# Side-chain changes in a nanobody against L-2-amino-thiazoline-4-carboxylic acid hydrolase

Target, the hydrolase from Methanobacteriales: MKGYSQKDKIKLLTEFHSFNKGIEKVMAEKFGEKFARNAARNIKKEFKSLLQDMPYIGGDENPLTVTLTSTTRDLAVYLVLKRMGKDVAEIGKICYEYADKSLKDNSDKIMPMDNPQAINYLKYLAGESKKRKYPEDYVYDFIEGEDFDFGLDFTECAICKFFHQNGADEFVPYMCATDIPESKYGNLGLHRTGTLAEGYSKCDFRYKKGRKTKIASTVIKN

Starting nanobody: QVQLVESGGGSVQPGESLRLSCQASGRHFRAFMFAWYRQAPGKQRELVARIFRNVPLEYGDSAWGRFTISRDNTRNTVYLQMTSLNVEDTAVYYCNGLERENRGIFIYEEYWGRGTQVTVSS

Predicted complex (target, then binder):
């Protein structure tokens, strides 16, 4: 586990335990408690295995590391439930529902889109991503223009790359769909017409305070 | 719970210097973005300086050329070196920090210190 400290690994496992309890509850409601307990046990083993190969993209130096590490937990769910005979739509909706509830419950932590710290953070990170210090990292541009407050164009995605390595390309669109509840509960007014996961040349994020969220998704109706 | 604690404020005469410090207390705090803001009586809070890790990103108009933001990662402390102070620099100075919390592009914890008073008077 290249670049991650032992302290980092402990933190990731601690956060995973909370996630896994929440996912177990959703699975128990859908498939029964015996199935859910068995699945949750295997998801823990799978997550520990995924941590061995999860790429280092800068850790604390790159806050988008949290986006990769958080979706790696969902990847563990996908790999286990897929082996247990569930299809991607069932698995994706379980993970989406959990993410939706989590974002709703944490909506007070969604920073206002006009917060100067958030904007300057995104501008700086976009510039750093273009240096490609870590080959498995995100690459994106900060976008200015008319008819929106600001945007981001992602041309490479760490989630897409890591999920591809694990045979989970079909599952990535469900992770991309979690941008829907973030925008809705944060009043971010996100419009996005395509994603890398769905075959487009970029993910085109356009934000505008006060407008209705409008995201093209092939897997989640919004 | 994380608290940002400012220090180094005080009373000085015009032309003198001060160095403000901001240090996190409590659990491990891994803020990636820090800023200094200030608020004079009856005025809106304004940006003084912003730093990402060890890279100064921005200085407010009032700070340009006189103030320097820096960070010492070994002490987990952010500094504001202020020189050539004048009466208009009298304000409460606040430390601000961001820490990433979750998968959302906009999910952060934002932390503010309680402020430290800087008074410049002859």
């Amino acid at each position: 586990m290249k670049g991650y400290s032992q302290k980092d690994k402990i933190k990731l496992l601690t956060e995973f335990h909370s996630f896994n309890k929440g996912i177990e509850k959703v699975m128990a409601e859908k498939f029964g408690e015996k199935f859910a307990r068995n699945a949750a046990r295997n998801i823990k083993k799978e997550f520990k295995s995924l941590l061995q190969d999860m790429p280092y993209i800068g850790g604390d130096e790159n806050p988008l590391t949290v986006t990769l590490t958080s979706t790696t937990r969902d990847l563990a769910v996908y790999l286990v439930l897929k082996r247990m005979g569930k299809d991607v739509a069932e698995i994706g909706k379980i993970c989406y529902e959990y993410a939706d509830k989590s974002l709703k419950d944490n909506s007070d932590k969604i920073m206002p889109m006009d917060n100067p710290q958030a904007i300057n953070y995104l501008k700086y990170l976009a510039g750093e991503s273009k240096k490609r210090k870590y080959p498995e990292d995100y690459v994106y541009d900060f976008i200015e223009g008319e008819d929106f407050d600001f945007g981001l164009d992602f041309t490479e995605c760490a989630i897409c790359k890591f999920f591809h390595q694990n045979g989970a390309d079909e599952f990535v669109p469900y992770m991309c769909a979690t941008d829907i509840p973030e925008s809705k509960y944060g009043n971010l007014g996100l419009h996005r017409t395509g994603t890398l996961a769905e075959g487009y040349s970029k993910c085109d994020f356009r934000y505008k305070k006060g407008r209705k969220t409008k995201i093209a998704s092939t897997v989640i109706k919004n | 719970q994380v608290q940002l604690v400012e220090s180094g404020g005080g009373s000085v005469q015009p032309g003198e210097s001060l160095r403000l410090s901001c240090q996190a207390s409590g659990r491990h705090f891994r803020a990636f973005m820090f800023a200094w803001y200030r608020q004079a009586p009856g005025k809106q809070r304004e940006l003084v300086a912003r730093i990402f890790r060890n890279v100064p990103l921005e200085y407010g108009d009032s700070a340009w050329g006189r103030f320097t933001i820096s960070r010492d990662n070994t002490r987990n402390t952010v500094y504001l070196q202020m020189t050539s102070l004048n009466v208009e620099d009298t304000a409460v100075y606040y430390c601000n920090g961001l820490e990433r919390e979750n998968r959302g592009i906009f999910i952060y914890e934002e932390y503010w210190g309680r402020g430290t008073q800087v008074t410049v008077s002859s």

The site is largely helical. The binder's CDR3 runs past target T67, D74 and K109 to M111, and reaches a mostly hydrophobic pocket lined by L122, F150, L188 and Y207. CDR1 and CDR2 face the target's acidic D60 and E61 and the helix bearing Q117, Y121 and Y124. Numbering is sequential along each chain and follows no antibody scheme.

All structures and binding changes here are computational predictions, not observations. Each design is built on and compared with the baseline, the best design so far.

## R to V at position 100

The model suggests that this CDR3 change lowers affinity, and it is dropped. Binder R100 lies against target P63 and V66 and hydrogen-bonds to T67. A valine side chain cannot make that bond, but the variant has no reliable pose to confirm this explanation.

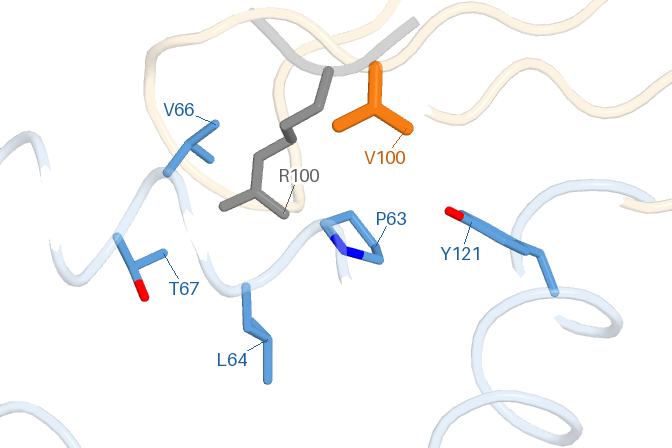
R to V at position 100 near target P63, V66 and T67, with the old side chain gray, the new one orange and target residues blue. Here and below, any dashes link polar atoms that lie close in one sampled model; some don't hold up in repeat predictions, and the text doesn't count them.

## R to Y at positions 50 and 100, R to D at 103, Y to I at 108

The predicted outcome of these CDR2 and CDR3 changes is a loss of binding, so the baseline stands. Binder R103 pairs with target D74, which aspartate might repel, while R50, R100 and Y108 also touch the target. The variant cannot be placed with confidence, leaving the cause open.

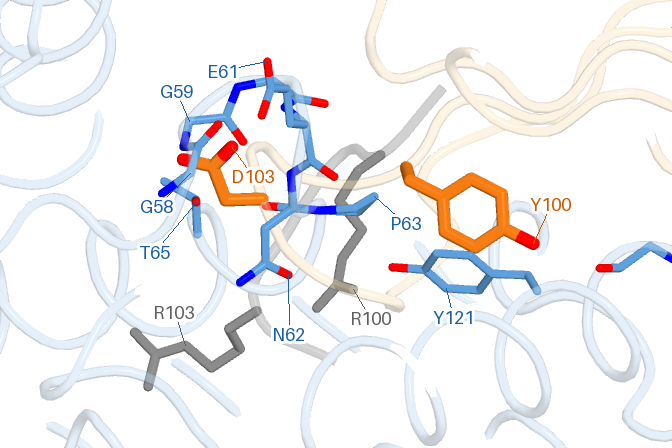
R to D at 103 and R to Y at 100, overlaid on the earlier pose, with target D60, E61 and P63.

## I to L at position 105

In the computational screen, this CDR3 change is predicted to strengthen binding, and it is kept. Both residues bond to target E182 through the backbone, and leucine gives up a contact with target F205. The contacts do not explain the gain.

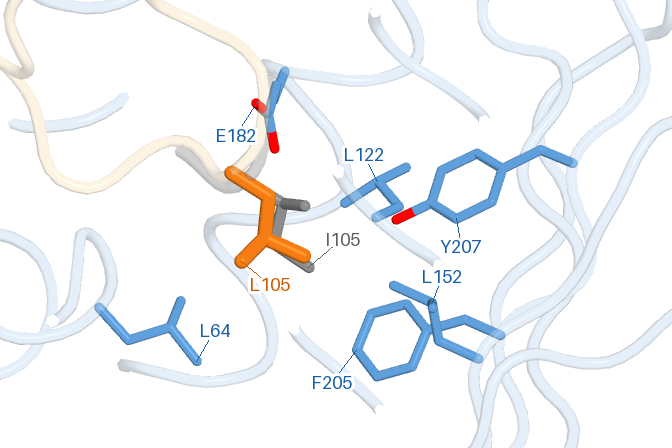
I to L at 105 near target E182, F205 and Y207.

## H to E at position 28

This CDR1 change leaves an about equally good predicted binder and is not adopted. Histidine rests against target K11, whereas glutamate only grazes K7. Binder R30 gains a salt bridge to target D60, which may compensate.

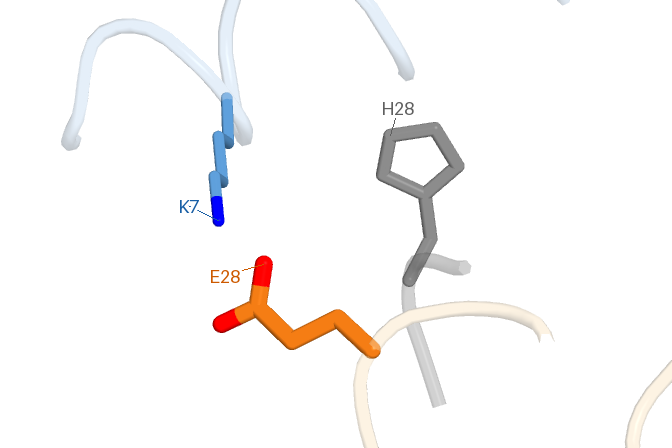
H to E at 28 near target K7, with the old binder overlaid on the new pose.

## R to M at position 50

This CDR2 change may render the binder far more potent at binding, by the model's estimate, and it joins the baseline. Both side chains contact target Q117, but binder Y37 now meets Q117 too, and binder L57 reaches target Y121. A flexible, uncharged residue plausibly lets this face settle against the helix.

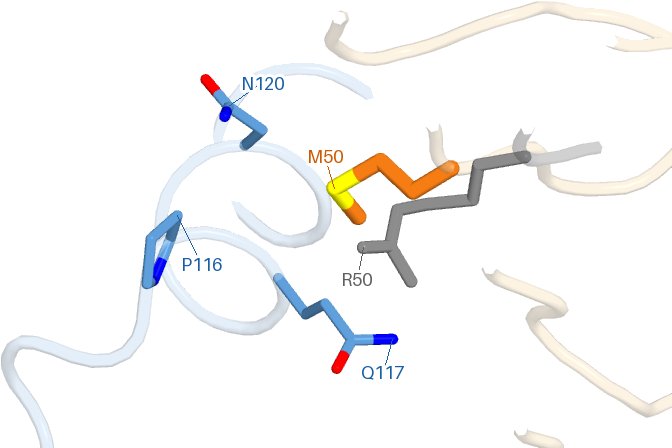
R to M at 50 beside target P116, Q117 and N120.

## R to S at position 53, E to I at 101

The model suggests higher affinity for this pair, and both changes carry forward. In CDR2, S53 replaces a salt bridge to target E61 with a hydrogen bond and removes a positive charge near target K133. In CDR3, residue 101 remains peripheral. Relief of repulsion may help, but neither change is isolated.

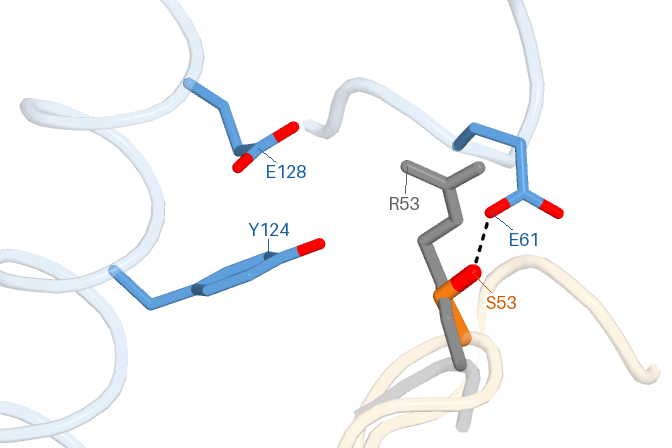
R to S at 53 near target E61, Y124 and E128.

## H to D at position 28, R to N at 30, A to H at 31, F to Y at 106

The computed outcome is a large loss of binding, and the set is discarded. In CDR1, D28 swaps a hydrogen bond to target D60 for a like-charge approach, and N30 loses the salt bridge to target E61. In CDR3, Y106 retains the pocket contacts, though its hydroxyl may be costly to bury.

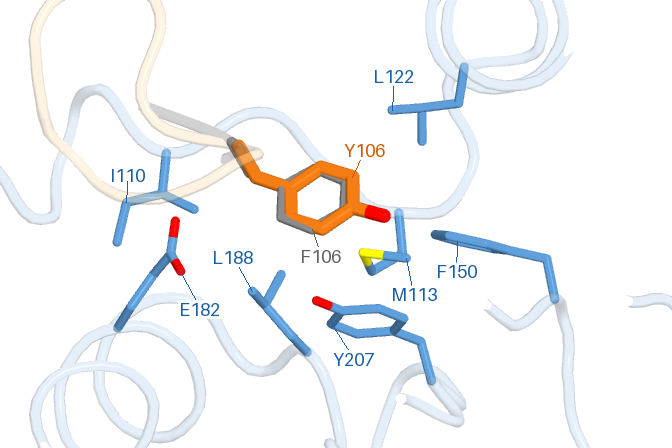
F to Y at 106 among target L122, F150, L188 and Y207.

## H to Y at position 28, R to E at 30, R to M at 103

The screen predicts weaker binding, so the baseline stays. Binder Y28 loses the hydrogen bond to target D60, and E30 brings a negative charge beside that aspartate. Binder M103 touches target T71 and T178 but cannot pair with D74. Poorer charge matching is a plausible cause.

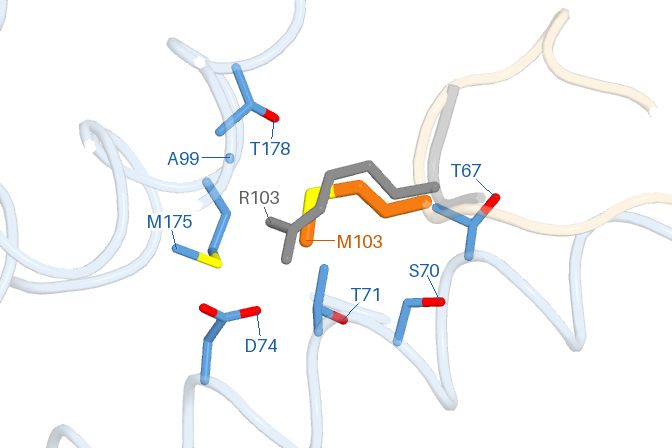
R to M at 103 near target T71, D74 and T178.

## L to R at position 98, R to K at 100, I to L at 107

These CDR3 changes leave a stronger predicted binder and are all kept. K100 preserves the contact with target P63 and the bond to T67. L107 exchanges target L103 for N106, and R98 only brushes target M111 and Q117, where leucine sat closely. Binder F52 gains target L125, but no contact clearly accounts for the improvement.

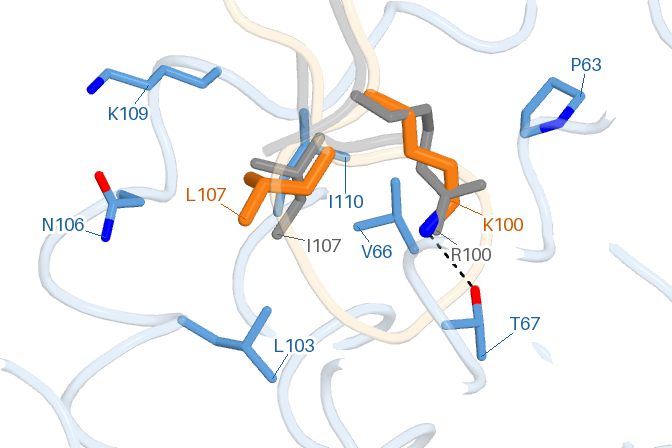
I to L at 107 and R to K at 100 near target P63, T67, K109 and I110.

## H to S at position 28, M to S at 33, M to R at 50

These CDR1 and CDR2 changes may reduce binding potency, according to the model, and are dropped. Binder S28 bonds to target K11 instead of D60, and S33 loses methionine's contact with target Y121. R50 still touches target Q117, but restores a residue that fared much worse than methionine earlier.

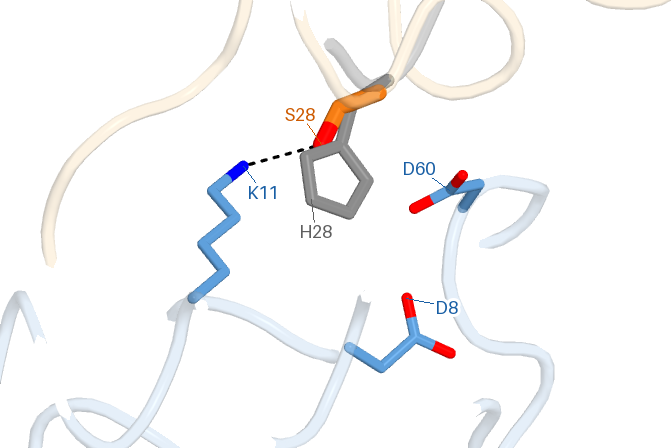
H to S at 28 near target D8, K11 and D60.

## A to H at position 31, L to W at 57, N to F at 102, L to N at 105

The model suggests much lower affinity for these changes across the three CDRs, and none is kept. Binder W57 adds target Q117 and N120, F102 reaches target A99 and L103, and N105 bonds to target Y207. However, binder H31 scarcely meets target D60, and H28 loses it. That loss, or a polar residue beside the hydrophobic pocket, may outweigh the additions.

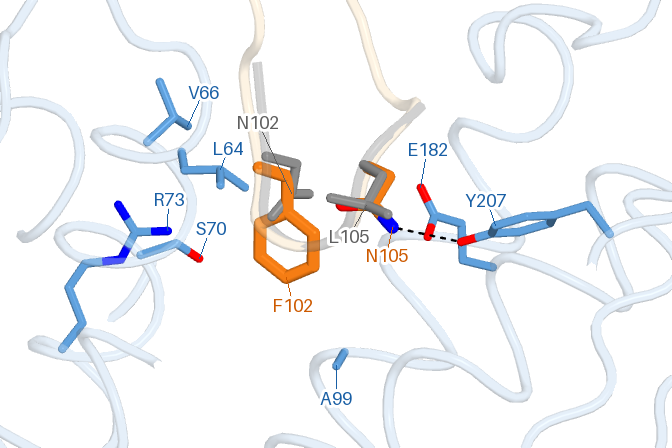
N to F at 102 and L to N at 105 near target A99, E182 and Y207.

## E to Y at position 58, N to G at 102, R to K at 103, Y to F at 108

The predicted outcome is improved binding, and this design becomes the baseline. In CDR2, Y58 trades a hydrogen bond to target N120 for packing against P116 and N120, and framework L47 also reaches P116. In CDR3, G102 stays peripheral, K103 keeps the salt bridge to target D74, and F108 keeps tyrosine's contacts. The added nonpolar packing may contribute.

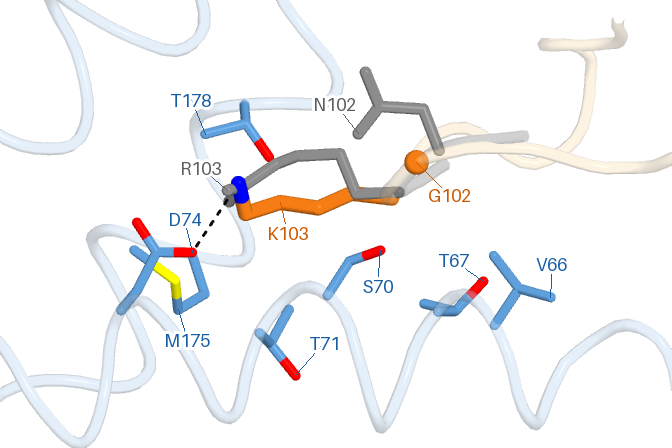
R to K at 103 and N to G at 102 near target T67, S70 and D74.

## S to R at position 53

In the screen, this CDR2 reversal is predicted to leave binding about unchanged, so serine stays. Arginine replaces the hydrogen bond to target E61 with salt bridges to E61 and E128 and a bond to Y124. The cost of desolvating and ordering it may cancel those gains.

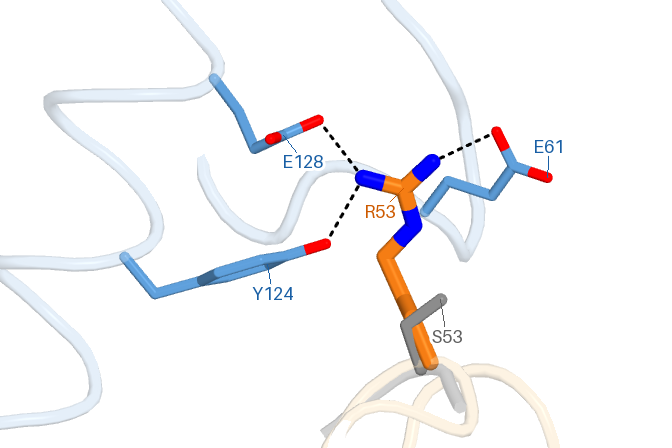
S to R at 53 near target E61, Y124 and E128.

## A to Y at position 31, A to N at 35, F to L at 52

These changes in and around CDR1 and CDR2 leave a far weaker predicted binder and are rejected. Y31 spreads from target D60 to G59, T65 and V66, while N35 makes no lasting contact. L52 gains target L125 but loses E61 and P63, and binder M33 and Y37 no longer pack against target Q117. Bulk at 31 or the missing ring at 52 may unseat this face.

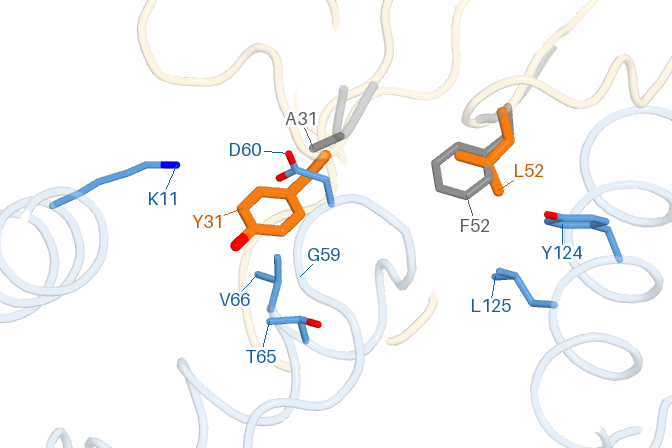
F to L at 52 and A to Y at 31 near target D60, V66, Y124 and L125.

## G to S at position 102

This CDR3 change may leave modelled binding about equally potent, and glycine stays. Both residues merely skim target V66, T67 and S70. Binder K103 exchanges its salt bridge to target D74 for contacts with M175, suggesting that the bridge is replaceable.

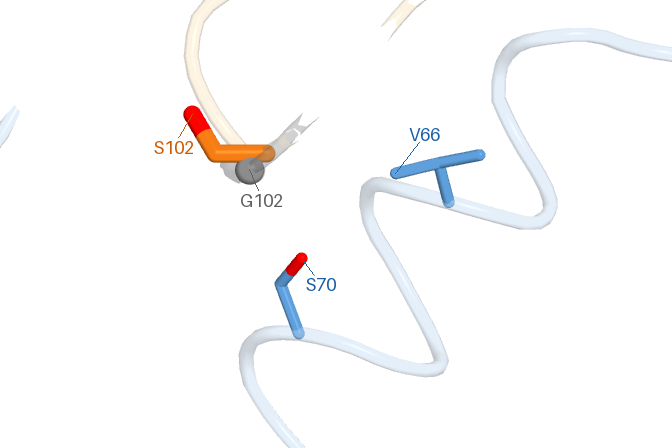
G to S at 102 near target V66 and S70.

## M to D at position 33, K to Q at 103, L to D at 105, F to W at 108

The model suggests sharply lower affinity, and the baseline is unchanged. In CDR3, D105 sits near target D179 and E182, where repulsion is likely, and Q103 loses lysine's bonds to target T67 and D74. Binder W108 retains the earlier contacts, while D33 in CDR1 bonds to target Q117 instead of packing against it.

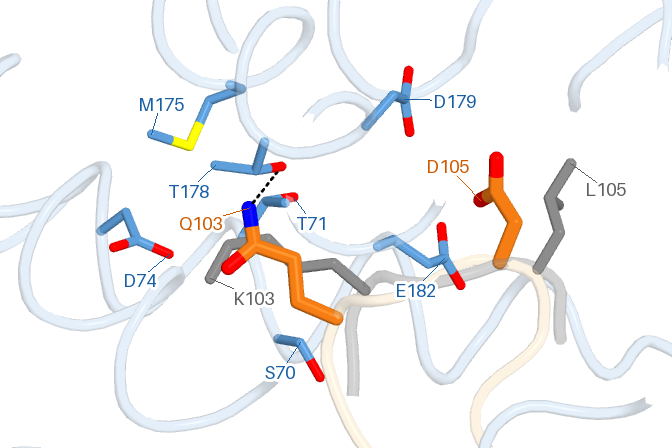
K to Q at 103 and L to D at 105 near target D74, D179 and E182.

## M to W at position 50, E to A at 109

The expected outcome is a loss of binding, and neither change is kept. In CDR2, W50 adds target N120 and Y121, but framework Y37 and L47 lose their packing on target Q117, perhaps through crowding. In CDR3, A109 forfeits the salt bridge to target K109. Either change could be responsible.

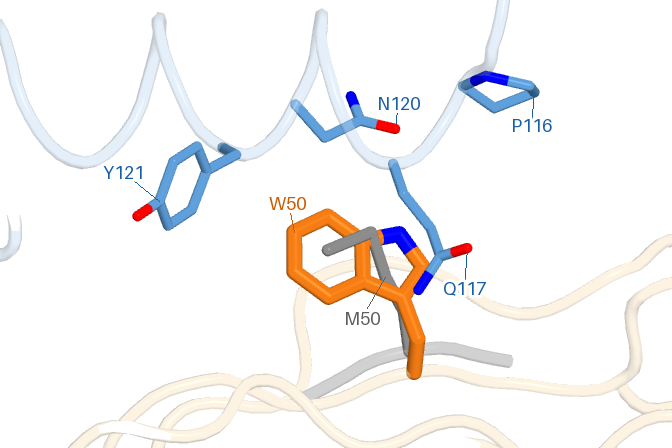
M to W at 50 beside target P116, Q117, N120 and Y121.

## The final design and what the target favors

The best design is: QVQLVESGGGSVQPGESLRLSCQASGRHFRAFMFAWYRQAPGKQRELVAMIFSNVPLYYGDSAWGRFTISRDNTRNTVYLQMTSLNVEDTAVYYCNGREKIGKGLFLFEEYWGRGTQVTVSS

It is predicted to bind far better than the start and carries M50, S53, Y58, R98, K100, I101, G102, K103, L105, L107 and F108.

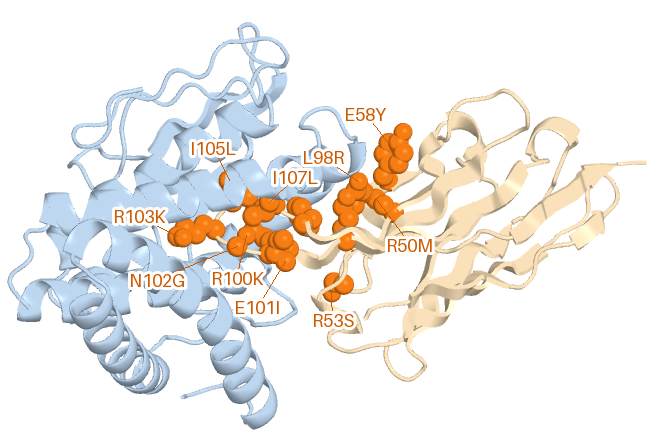
The final complex, with the target pale blue, the binder pale orange and the changed side chains as orange spheres.

The predictions favor a CDR3 that places F106 in the hydrophobic pocket, flanked by nonpolar L105, L107 and F108, with backbone bonds to target K109, M111 and E182. They also favor long, basic residues at binder positions 100 and 103, facing target T67 and D74.

Against the target helix from P116 to Y124, they favor methionine at binder position 50, surrounded by M33, Y37, L47, F52 and Y58. Only M50 and L105 are isolated gains, so the other preferences are less certain. Binder positions 28, 53 and 102 tolerate the single changes tried.

The predictions disfavor arginine at 50 and valine at 100. Combined changes also argue against acidic residues at 30, 103 and 105, near the target's carboxylates, and against bulky residues at 31. Larger side chains that add contacts offer no predicted benefit in designs where neighboring residues lose their hold on target D60 or Q117.